Reading a Minibinder Interface on a NusG-like Domain

The target, a NusG-like N-terminal domain-containing protein from Chitinophagaceae: MSAFKTGWYVIYTKNRHERKVAQQLERAGVEYFLPCINAVRQWYDRKKIVSVPLFPSYIFVKIKEVRSYLASVDLDGVLYFLKTGKEMASVKEELITSIRLIVNNCREVEVSAELFNVGKRMVISDGPFTGLQCEVVEHMGNEKILVKVAILNRNILVKHAIDQLLPVEACRC

The starting design, a 64-residue minibinder: GFGFDDIEEFLASEFLSEEFREDLRAFVERRKRRIRSRRERRKLLDNLEVLEYQFLRQIAEQQQ

Predicted structure:
Amino acid sequence: MSAFKTGWYVIYTKNRHERKVAQQLERAGVEYFLPCINAVRQWYDRKKIVSVPLFPSYIFVKIKEVRSYLASVDLDGVLYFLKTGKEMASVKEELITSIRLIVNNCREVEVSAELFNVGKRMVISDGPFTGLQCEVVEHMGNEKILVKVAILNRNILVKHAIDQLLPVEACRC
Amino acid sequence: GFGFDDIEEFLASEFLSEEFREDLRAFVERRKRRIRSRRERRKLLDNLEVLEYQFLRQIAEQQQ
């Protein structure tokens, strides 16, 4: 009966309105996920740990029915739902679960806006980031490698098993 | 472009459940009374176009 198949979608918000939108979603009874990480920032002459959105201006929402979409789309700070072409960009439940585990359990998540060393581009073949492109940053012995994974225009540095990466040339869309 | 005439056509569609139709009509009527600018009108219509497209795609997938 619902217009939408139950699924995760992405809202693009006004700059620094992610938490404000999340509060409104919670009050409206719409399931959402705003992943945040602890970042070290220079604050005056000291370093301070602050909690910041992992993906600035983005928040994930689970839409189960049309009422959920309508309750979300008109909130203060919501600009639009992210699209690919005319279709709303959906996110697999597995990716949401994986991001949740990373932000809740991993201290090795790092966000970088700085220039990266250019490396070989790969596609992840197993695990929570399967299907995503990544770029090799550094070898960590014979079995693991530090890779850069691009999610929602952010680069996330992740340790990954070498044998679960494929060259981009070997993959087909 | 996509306008309120397109919304009325969609609302008249036999595809829609009565609950969906009622929710959408109430939303549209409420927002039409609050619009004050071309920008707000366009945003509303863009959001409704997205909804229509998503619903029609879902129906097409179910009929395969």
């Amino acid at each position: 009966m619902s217009a939408f198949k139950t699924g995760w979608y992405v809202i693009y918000t006004k700059n620094r309105h992610e938490r404000k939108v999340a509060q409104q979603l919670e009050r409206a009874g719409v399931e959402y996920f705003l992943p945040c990480i602890n970042a070290v920032r220079q604050w005056y002459d000291r370093k301070k740990i602050v909690s910041v959105p992992l993906f600035p201006s983005y928040i994930f929402v689970k839409i189960k029915e049309v009422r959920s979409y309508l309750a979300s789309v008109d909130l203060d700070g919501v600009l639009y739902f992210l699209k690919t072409g005319k279709e709303m960009a959906s996110v697999k439940e597995e990716l949401i679960t994986s991001i949740r585990l990373i932000v809740n359990n991993c201290r090795e998540v790092e966000v970088s806006a700085e220039l990266f060393n250019v490396g070989k581009r790969m596609v992840i073949s197993d695990g929570p980031f399967t299907g995503l492109q990544c770029e090799v940053v550094e070898h960590m012995g014979n079995e693991k490698i530090l890779v850069k994974v691009a999610i929602l225009n952010r680069n996330i540095l992740v340790k990954h098993a070498i044998d679960q990466l494929l060259p981009v040339e070997a993959c087909r869309c | 472009g996509f306008g309120f005439d397109d919304i009325e056509e969609f609302l008249a569609s036999e595809f829609l459940s009565e609950e969906f139709r009622e929710d959408l009509r109430a939303f549209v009527e409420r927002r039409k009374r609050r619009i004050r600018s071309r920008r707000e009108r366009r945003k509303l219509l863009d959001n409704l176009e997205v909804l229509e497209y998503q619903f029609l795609r879902q129906i097409a997938e179910q009929q395969q």

The site spans a helical stretch of the target (Val66, Arg67, Tyr69, Leu70, Val73 and Asp74), the strand residues Tyr9, Leu79 and Phe81, and loops that include Met1 to Lys5, Glu65, Val78, Lys83 and Lys86 to Met88. All structures and binding outcomes here come from computation, and none has been measured. Each variant is made from the parent, the best design so far. Substitutions and numbered helices belong to the binder, and target residues are marked as such.

Problem: The starting design has no reliable placement on the target. What does Val50Leu/Gln54His, in helix 3, do to it?

Solution: This variant is a better predicted binder and becomes the parent. Leu50 rests against target Lys83 and Met88, while His54 lies against target Phe4, Tyr9 and Met88 and hydrogen-bonds to that tyrosine. Leucine's longer reach and histidine's flat, polar ring plausibly suit this largely nonpolar patch, though their contributions cannot be separated.

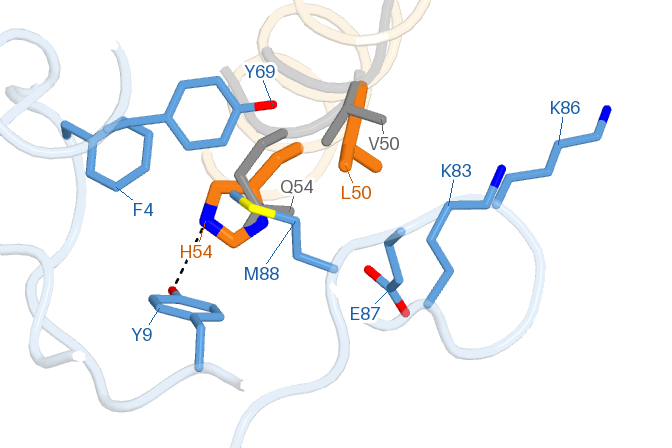
Val50Leu/Gln54His near target Phe4, Tyr9, Lys83 and Met88, with old side chains gray, new ones orange and target residues blue. The close-ups each come from a single predicted structure, whose polar contacts are dashed; the description keeps to bonds found in a majority of the models.

Problem: How does Phe27His/Leu44Phe, spanning helices 2 and 3, fare?

Solution: It is predicted to impair binding greatly. In the parent, Phe27 lies against target Leu70 and Asp74, and Leu44 has no consistent partner. The variant cannot be placed reliably. A smaller, more polar ring may cover the leucine poorly, but the added bulk at 44 could also contribute.

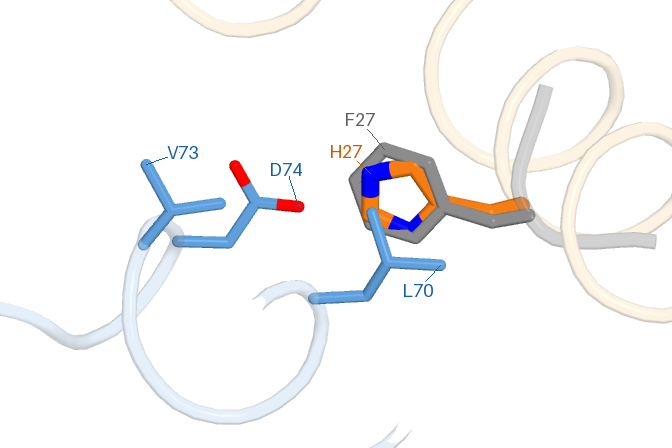
Phe27His beside target Leu70, Val73 and Asp74.

Problem: What follows from Leu48Ile/Gln58Phe in helix 3?

Solution: The pair is computed to be favorable and is carried forward. Residue 48 only grazes target Leu70 before and after. Phe58 keeps glutamine's contact with target Lys5 but cannot make its hydrogen bond to that residue's backbone, and the bond from His54 to target Tyr9 also disappears. A broad ring against the target's N-terminal loop may outweigh those losses, although neither substitution is tested alone.

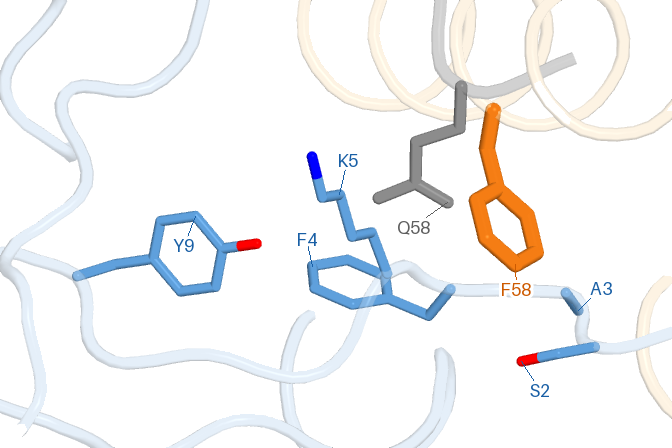
Gln58Phe beside target Ser2, Ala3, Phe4, Lys5 and Tyr9.

Problem: What is the effect of Asp23Ala in helix 2?

Solution: The variant is a much poorer predicted binder. Asp23 forms a salt bridge with target Arg67, and with alanine there is no dependable pose. Alanine suits helices well, so the missing charge pair is the likelier cause.

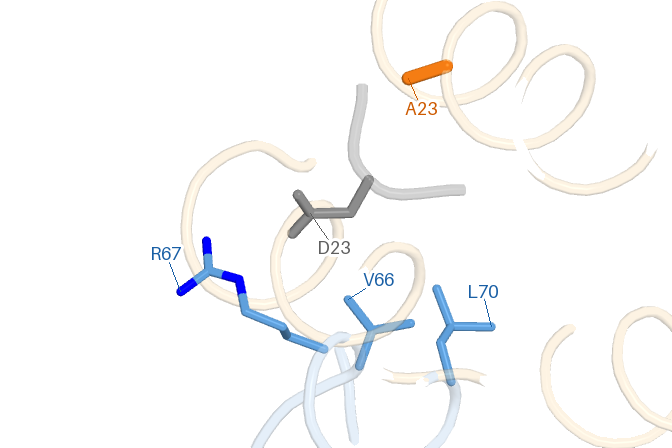
Asp23Ala overlaid on the parent's pose, near target Val66, Arg67 and Leu70.

Problem: And Glu19Lys, one turn earlier in that helix?

Solution: It is computed to be strongly unfavorable. Glu19 also pairs with target Arg67, and the lysine variant finds no reliable placement. Reversing the charge probably replaces attraction to the arginine with repulsion.

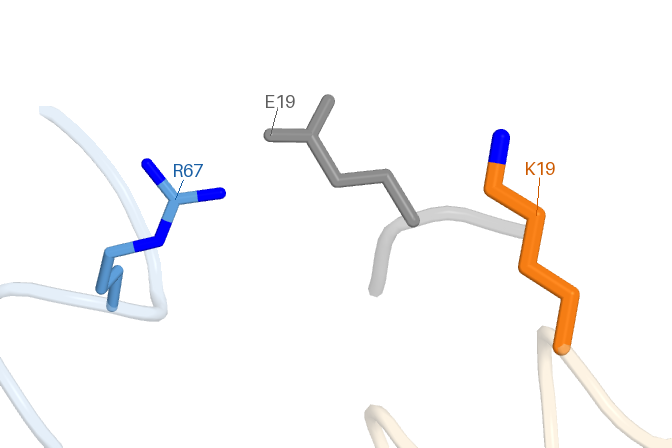
Glu19Lys overlaid on the parent's pose, beside target Arg67.

Problem: How does Leu24Phe/Arg57Gln, in helices 2 and 3, compare with the parent?

Solution: Predicted binding is far poorer. In the parent, Leu24 just brushes target Leu70, while Arg57 lies against target Glu87 and forms a salt bridge with it. The variant's position becomes uncertain. Phenylalanine might crowd its surroundings, and glutamine changes both charge and shape, but the pair cannot tell us which matters.

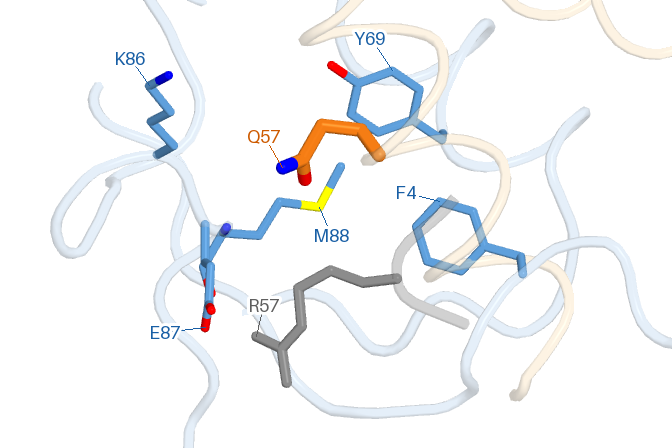
Arg57Gln overlaid on the parent's pose, near target Lys86, Glu87 and Met88.

Problem: What happens when Glu19Lys joins a helix 3 substitution, as Glu19Lys/Tyr53Gln?

Solution: The combination is predicted to impair binding severely. It removes the acid facing target Arg67 and the ring lying along target Lys86 and Glu87, and no clear pose emerges. Since Glu19Lys has a large effect alone, we learn little about Tyr53.

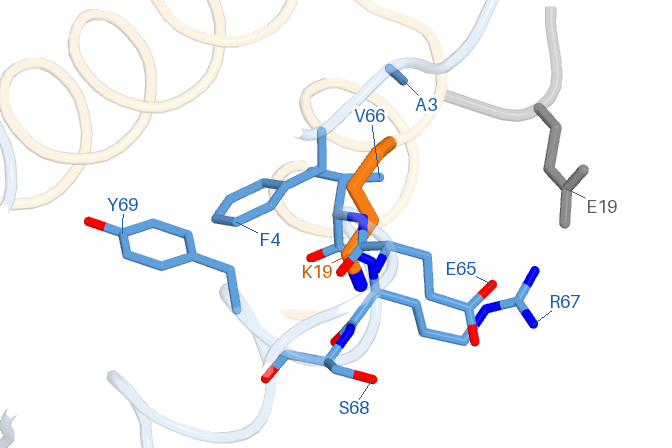
Glu19Lys overlaid on the parent's pose, near target Glu65, Val66 and Arg67.

Problem: What does Arg57Ser do in helix 3?

Solution: It is predicted to improve binding, and this variant becomes the parent. The salt bridge to target Glu87 is gone and serine hardly reaches that residue, while His54 gains contact with target Lys5. Exposed salt bridges often contribute little, and a small side chain may let the helix settle differently. Losing this bridge is therefore unlikely to explain Leu24Phe/Arg57Gln by itself.

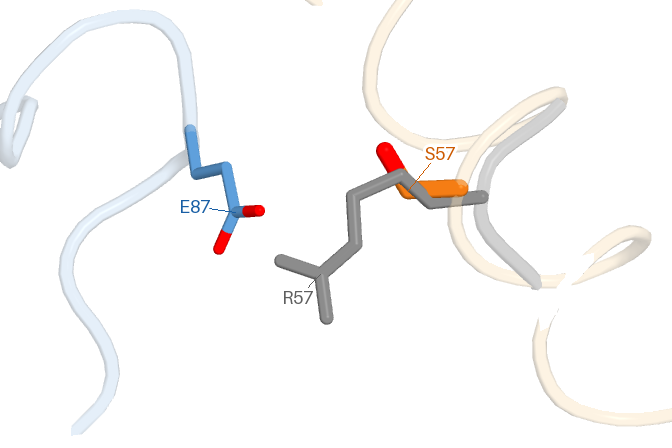
Arg57Ser beside target Glu87.

Problem: How does Asp23Glu/Ile48Phe, in helices 2 and 3, turn out?

Solution: It is a far poorer predicted binder. The parent's Asp23 touches and pairs with target Arg67, and Ile48 skims target Leu70, whereas the variant has no trustworthy placement. Glutamate keeps the charge, so its extra length, the bulk of Phe48, or both may be responsible.

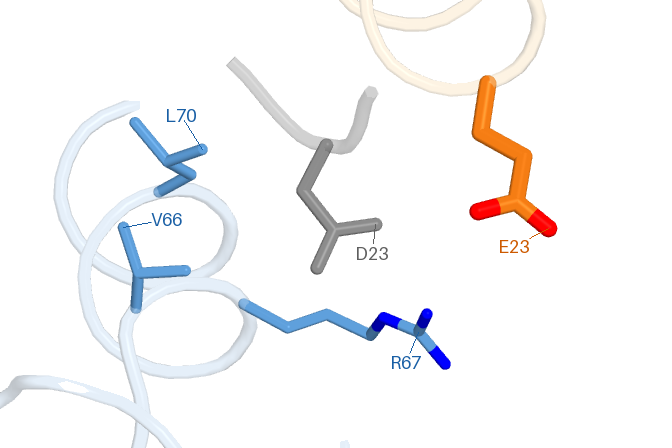
Asp23Glu overlaid on the parent's pose, near target Val66, Arg67 and Leu70.

Problem: What does Phe27His do on its own?

Solution: It is computed to be highly unfavorable. Phe27 now covers target Leu70, Val73 and Asp74, and histidine leaves the pose unresolved. This substitution could thus account for the earlier Phe27His/Leu44Phe result. The patch appears to need a larger, more hydrophobic ring than histidine offers.

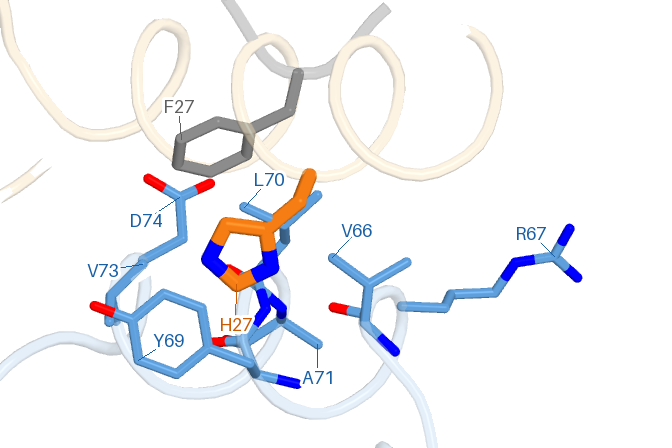
Phe27His overlaid on the parent's pose, near target Leu70, Val73 and Asp74.

Problem: What comes of Arg31His/Leu51Ile, in helices 2 and 3?

Solution: The pair is predicted to impair binding sharply. Arg31 touches target Asp74 and forms a salt bridge with it, and Leu51 nestles among target Phe4, Val66 and Tyr69. The variant cannot be positioned reliably. Histidine is shorter and mostly uncharged, while isoleucine branches next to the backbone and fills space differently, so either could disturb the fit.

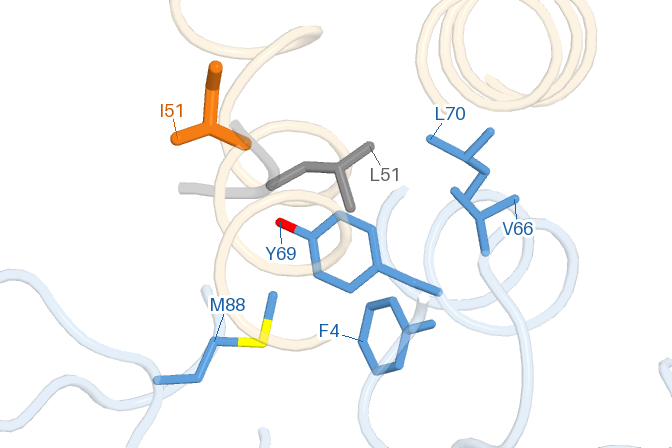
Leu51Ile overlaid on the parent's pose, among target Phe4, Val66 and Tyr69.

Problem: How does helix 2 respond to Glu19Asp/Arg34Met?

Solution: The result is a much poorer predicted binder. In this parent, Glu19 sits near the like-charged target Glu65, and Arg34 forms a salt bridge with target Asp74. The variant has no dependable pose. Methionine cannot pair with an acid, and the shorter aspartate may reach target Arg67 less easily, so the cause remains open.

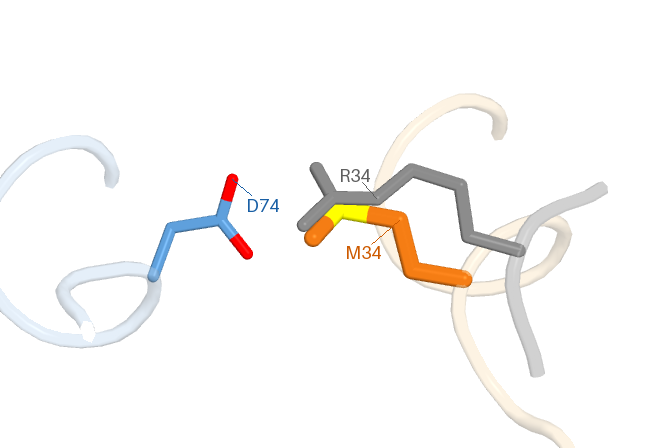
Arg34Met overlaid on the parent's pose, beside target Asp74.

Problem: What is the effect of Leu50Tyr/Tyr53Trp in helix 3?

Solution: It is computed to be very unfavorable. Leu50 fits against target Lys83 and Met88, and Tyr53 against target Lys86 and Glu87. With both enlarged, the binder's placement is uncertain. Bigger rings on neighboring turns may crowd this loop, though either one might be tolerated alone.

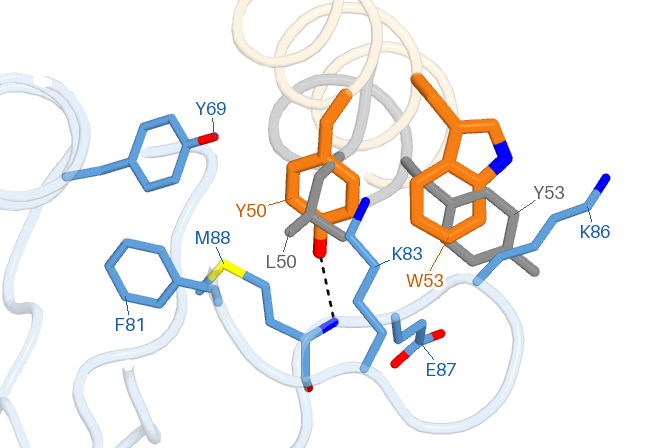
Leu50Tyr/Tyr53Trp near target Lys83, Lys86, Glu87 and Met88.

Problem: What about Arg34Tyr/Ser57Asn, in helices 2 and 3?

Solution: Predicted binding is again much poorer. The charge that pairs Arg34 with target Asp74 is removed, Ser57 at the fringe of target Glu87 grows larger, and no reliable pose remains. Both variants lacking Arg34 fare badly, which suggests its charge matters, but each carries another substitution.

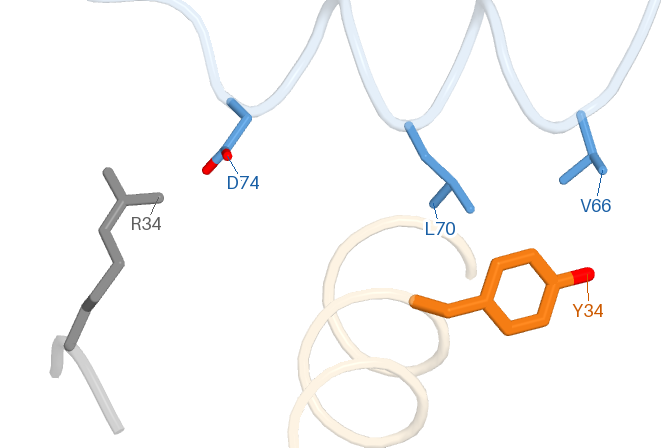
Arg34Tyr overlaid on the parent's pose, near target Val66, Leu70 and Asp74.

Problem: How does Phe27Tyr/Asn47Asp, in the same two helices, compare?

Solution: Predicted binding is essentially unchanged, and the parent is kept. Tyr27 stays against target Leu70 and Asp74 and adds a hydrogen bond to the aspartate, but loses contact with target Val73. Like asparagine, Asp47 touches target Val73 and hydrogen-bonds through its own backbone to target Tyr69. Binder Lys43 shifts its hydrogen bonding from the backbone of target Val78 to that of Val73 and Leu79. Both substitutions largely preserve shape, which may be why the gains and losses balance.

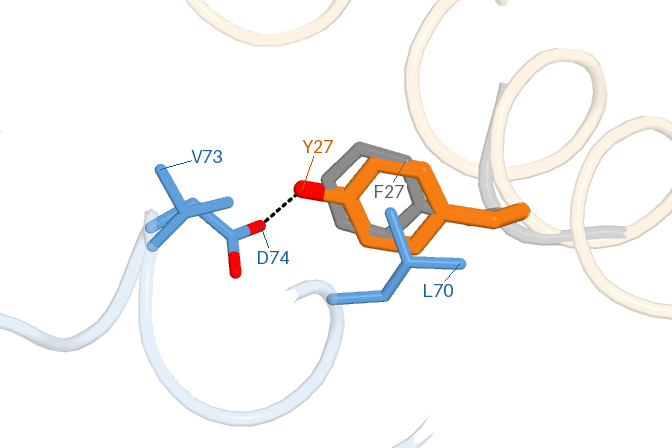
Phe27Tyr beside target Leu70, Val73 and Asp74.

Problem: What does Asn47Pro do in helix 3?

Solution: It is predicted to impair binding greatly. Asn47 offers a backbone hydrogen bond to target Tyr69 and a contact with target Val73, and the proline variant has no clear placement. Proline lacks a backbone NH and tends to kink helices, so it probably distorts geometry that aspartate preserves.

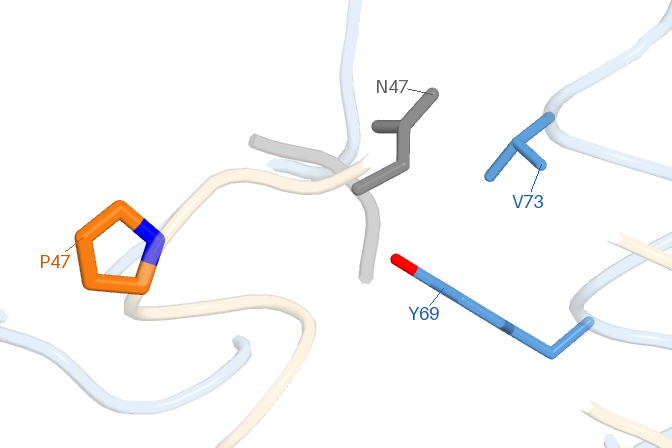
Asn47Pro overlaid on the parent's pose, near target Tyr69 and Val73.

Problem: What follows from Glu52Gln, further along helix 3?

Solution: This variant is a better predicted binder and becomes the parent. Neither residue makes lasting contact with the target, so the contacts do not explain the gain. Removing a negative charge may act indirectly, perhaps within the binder itself.

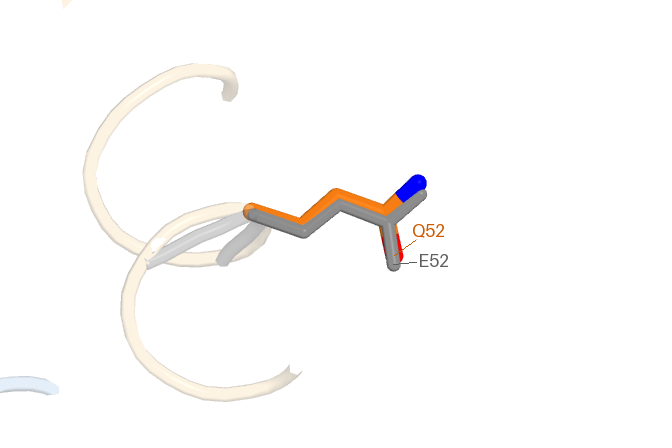
Glu52Gln, with no target residue near enough to draw.

Problem: How does this parent respond to Asp23Ala/Phe27His in helix 2?

Solution: The pair is computed to be strongly unfavorable. It removes the salt bridge to target Arg67 and changes the ring covering target Leu70, Val73 and Asp74, leaving no dependable pose. This agrees with the effect of each substitution alone in earlier parents.

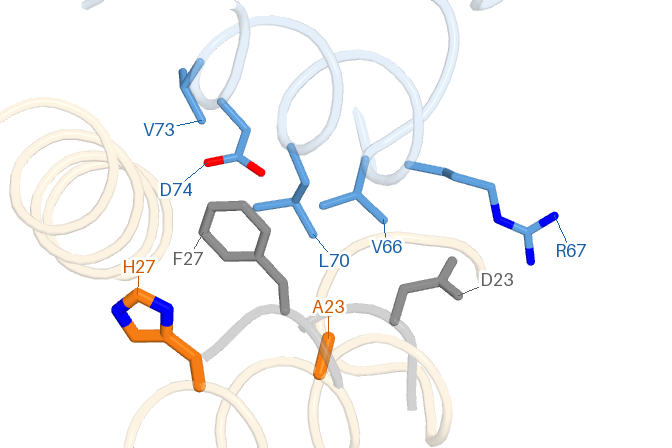
Asp23Ala/Phe27His overlaid on the parent's pose, near target Arg67, Leu70, Val73 and Asp74.

Problem: What does Asp23Ala alone do to the same parent?

Solution: It gives a far poorer predicted binder. This time the variant can be placed, but its pose shifts. Ala23 only grazes target Val66 and Leu70, the salt bridge to target Arg67 is gone, and distant binder Gln62 loses contact with target Met1. The charge pair seems to help orient the whole binder.

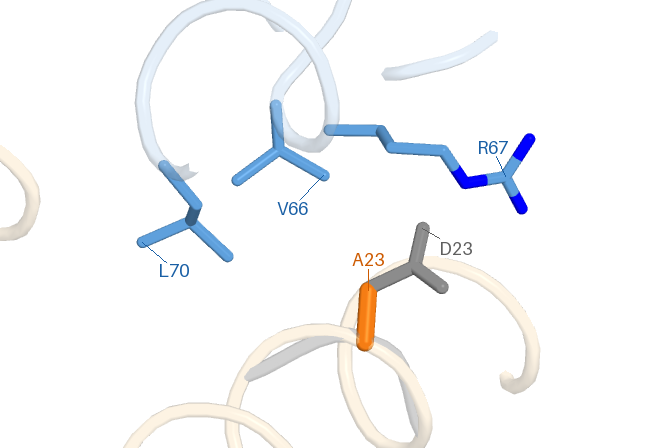
Asp23Ala near target Val66, Arg67 and Leu70.

The best design overall carries Leu48Ile/Val50Leu/Glu52Gln/Gln54His/Arg57Ser/Gln58Phe, all in helix 3. It is a far better predicted binder than the starting design, and its interface is modelled with confidence.

Its sequence: GFGFDDIEEFLASEFLSEEFREDLRAFVERRKRRIRSRRERRKLLDNIELLQYHFLSFIAEQQQ

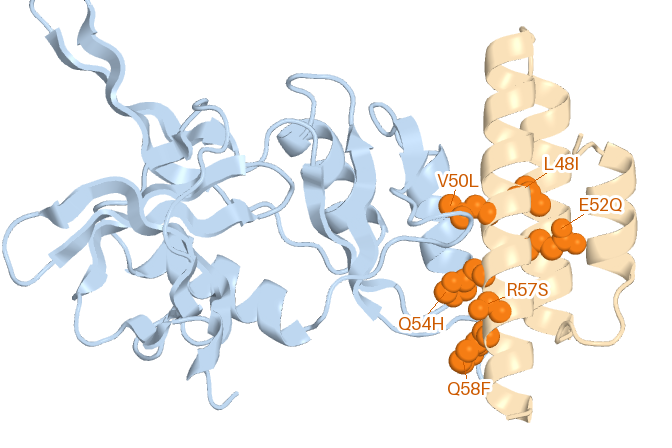
The final complex, with the target pale blue, the binder pale orange and side chains that differ from the start as orange spheres.

On helix 2, the predictions favor a hydrophobic center flanked by complementary charges. Glu19 and Asp23 pair with target Arg67, while Phe20, Leu24 and Phe27 together cover target Ala3, Val66, Leu70 and Val73. Position 27 wants a six-membered aromatic ring, with tyrosine tolerated alongside Asn47Asp. Arg31 pairs with target Asp74, as Arg34 does in earlier parents, and both seem worth keeping, although neither is tested alone.

On helix 3, the predictions favor leucine at 50 against target Lys83 and Met88, and at 51 among target Phe4, Val66 and Tyr69. Rings line the rest of this face: Tyr53 meets target Lys86, His54 meets target Phe4, Lys5, Tyr9 and Met88, and Phe58 covers target Ser2 to Lys5. These preferences rest on paired substitutions, whereas small Ser57 and neutral Gln52 each improve predicted binding alone. Binder Lys43 and Asn47 supply hydrogen bonds to target Val78 and Tyr69, and at the far end Glu61 pairs with target Lys5 while Ile59 and Gln62 touch target Met1.

The predictions argue most clearly against lysine at 19, alanine at 23, histidine at 27 and proline at 47. They also disfavor enlarging 50 and 53 together, and suggest caution with added bulk at 24 or 48.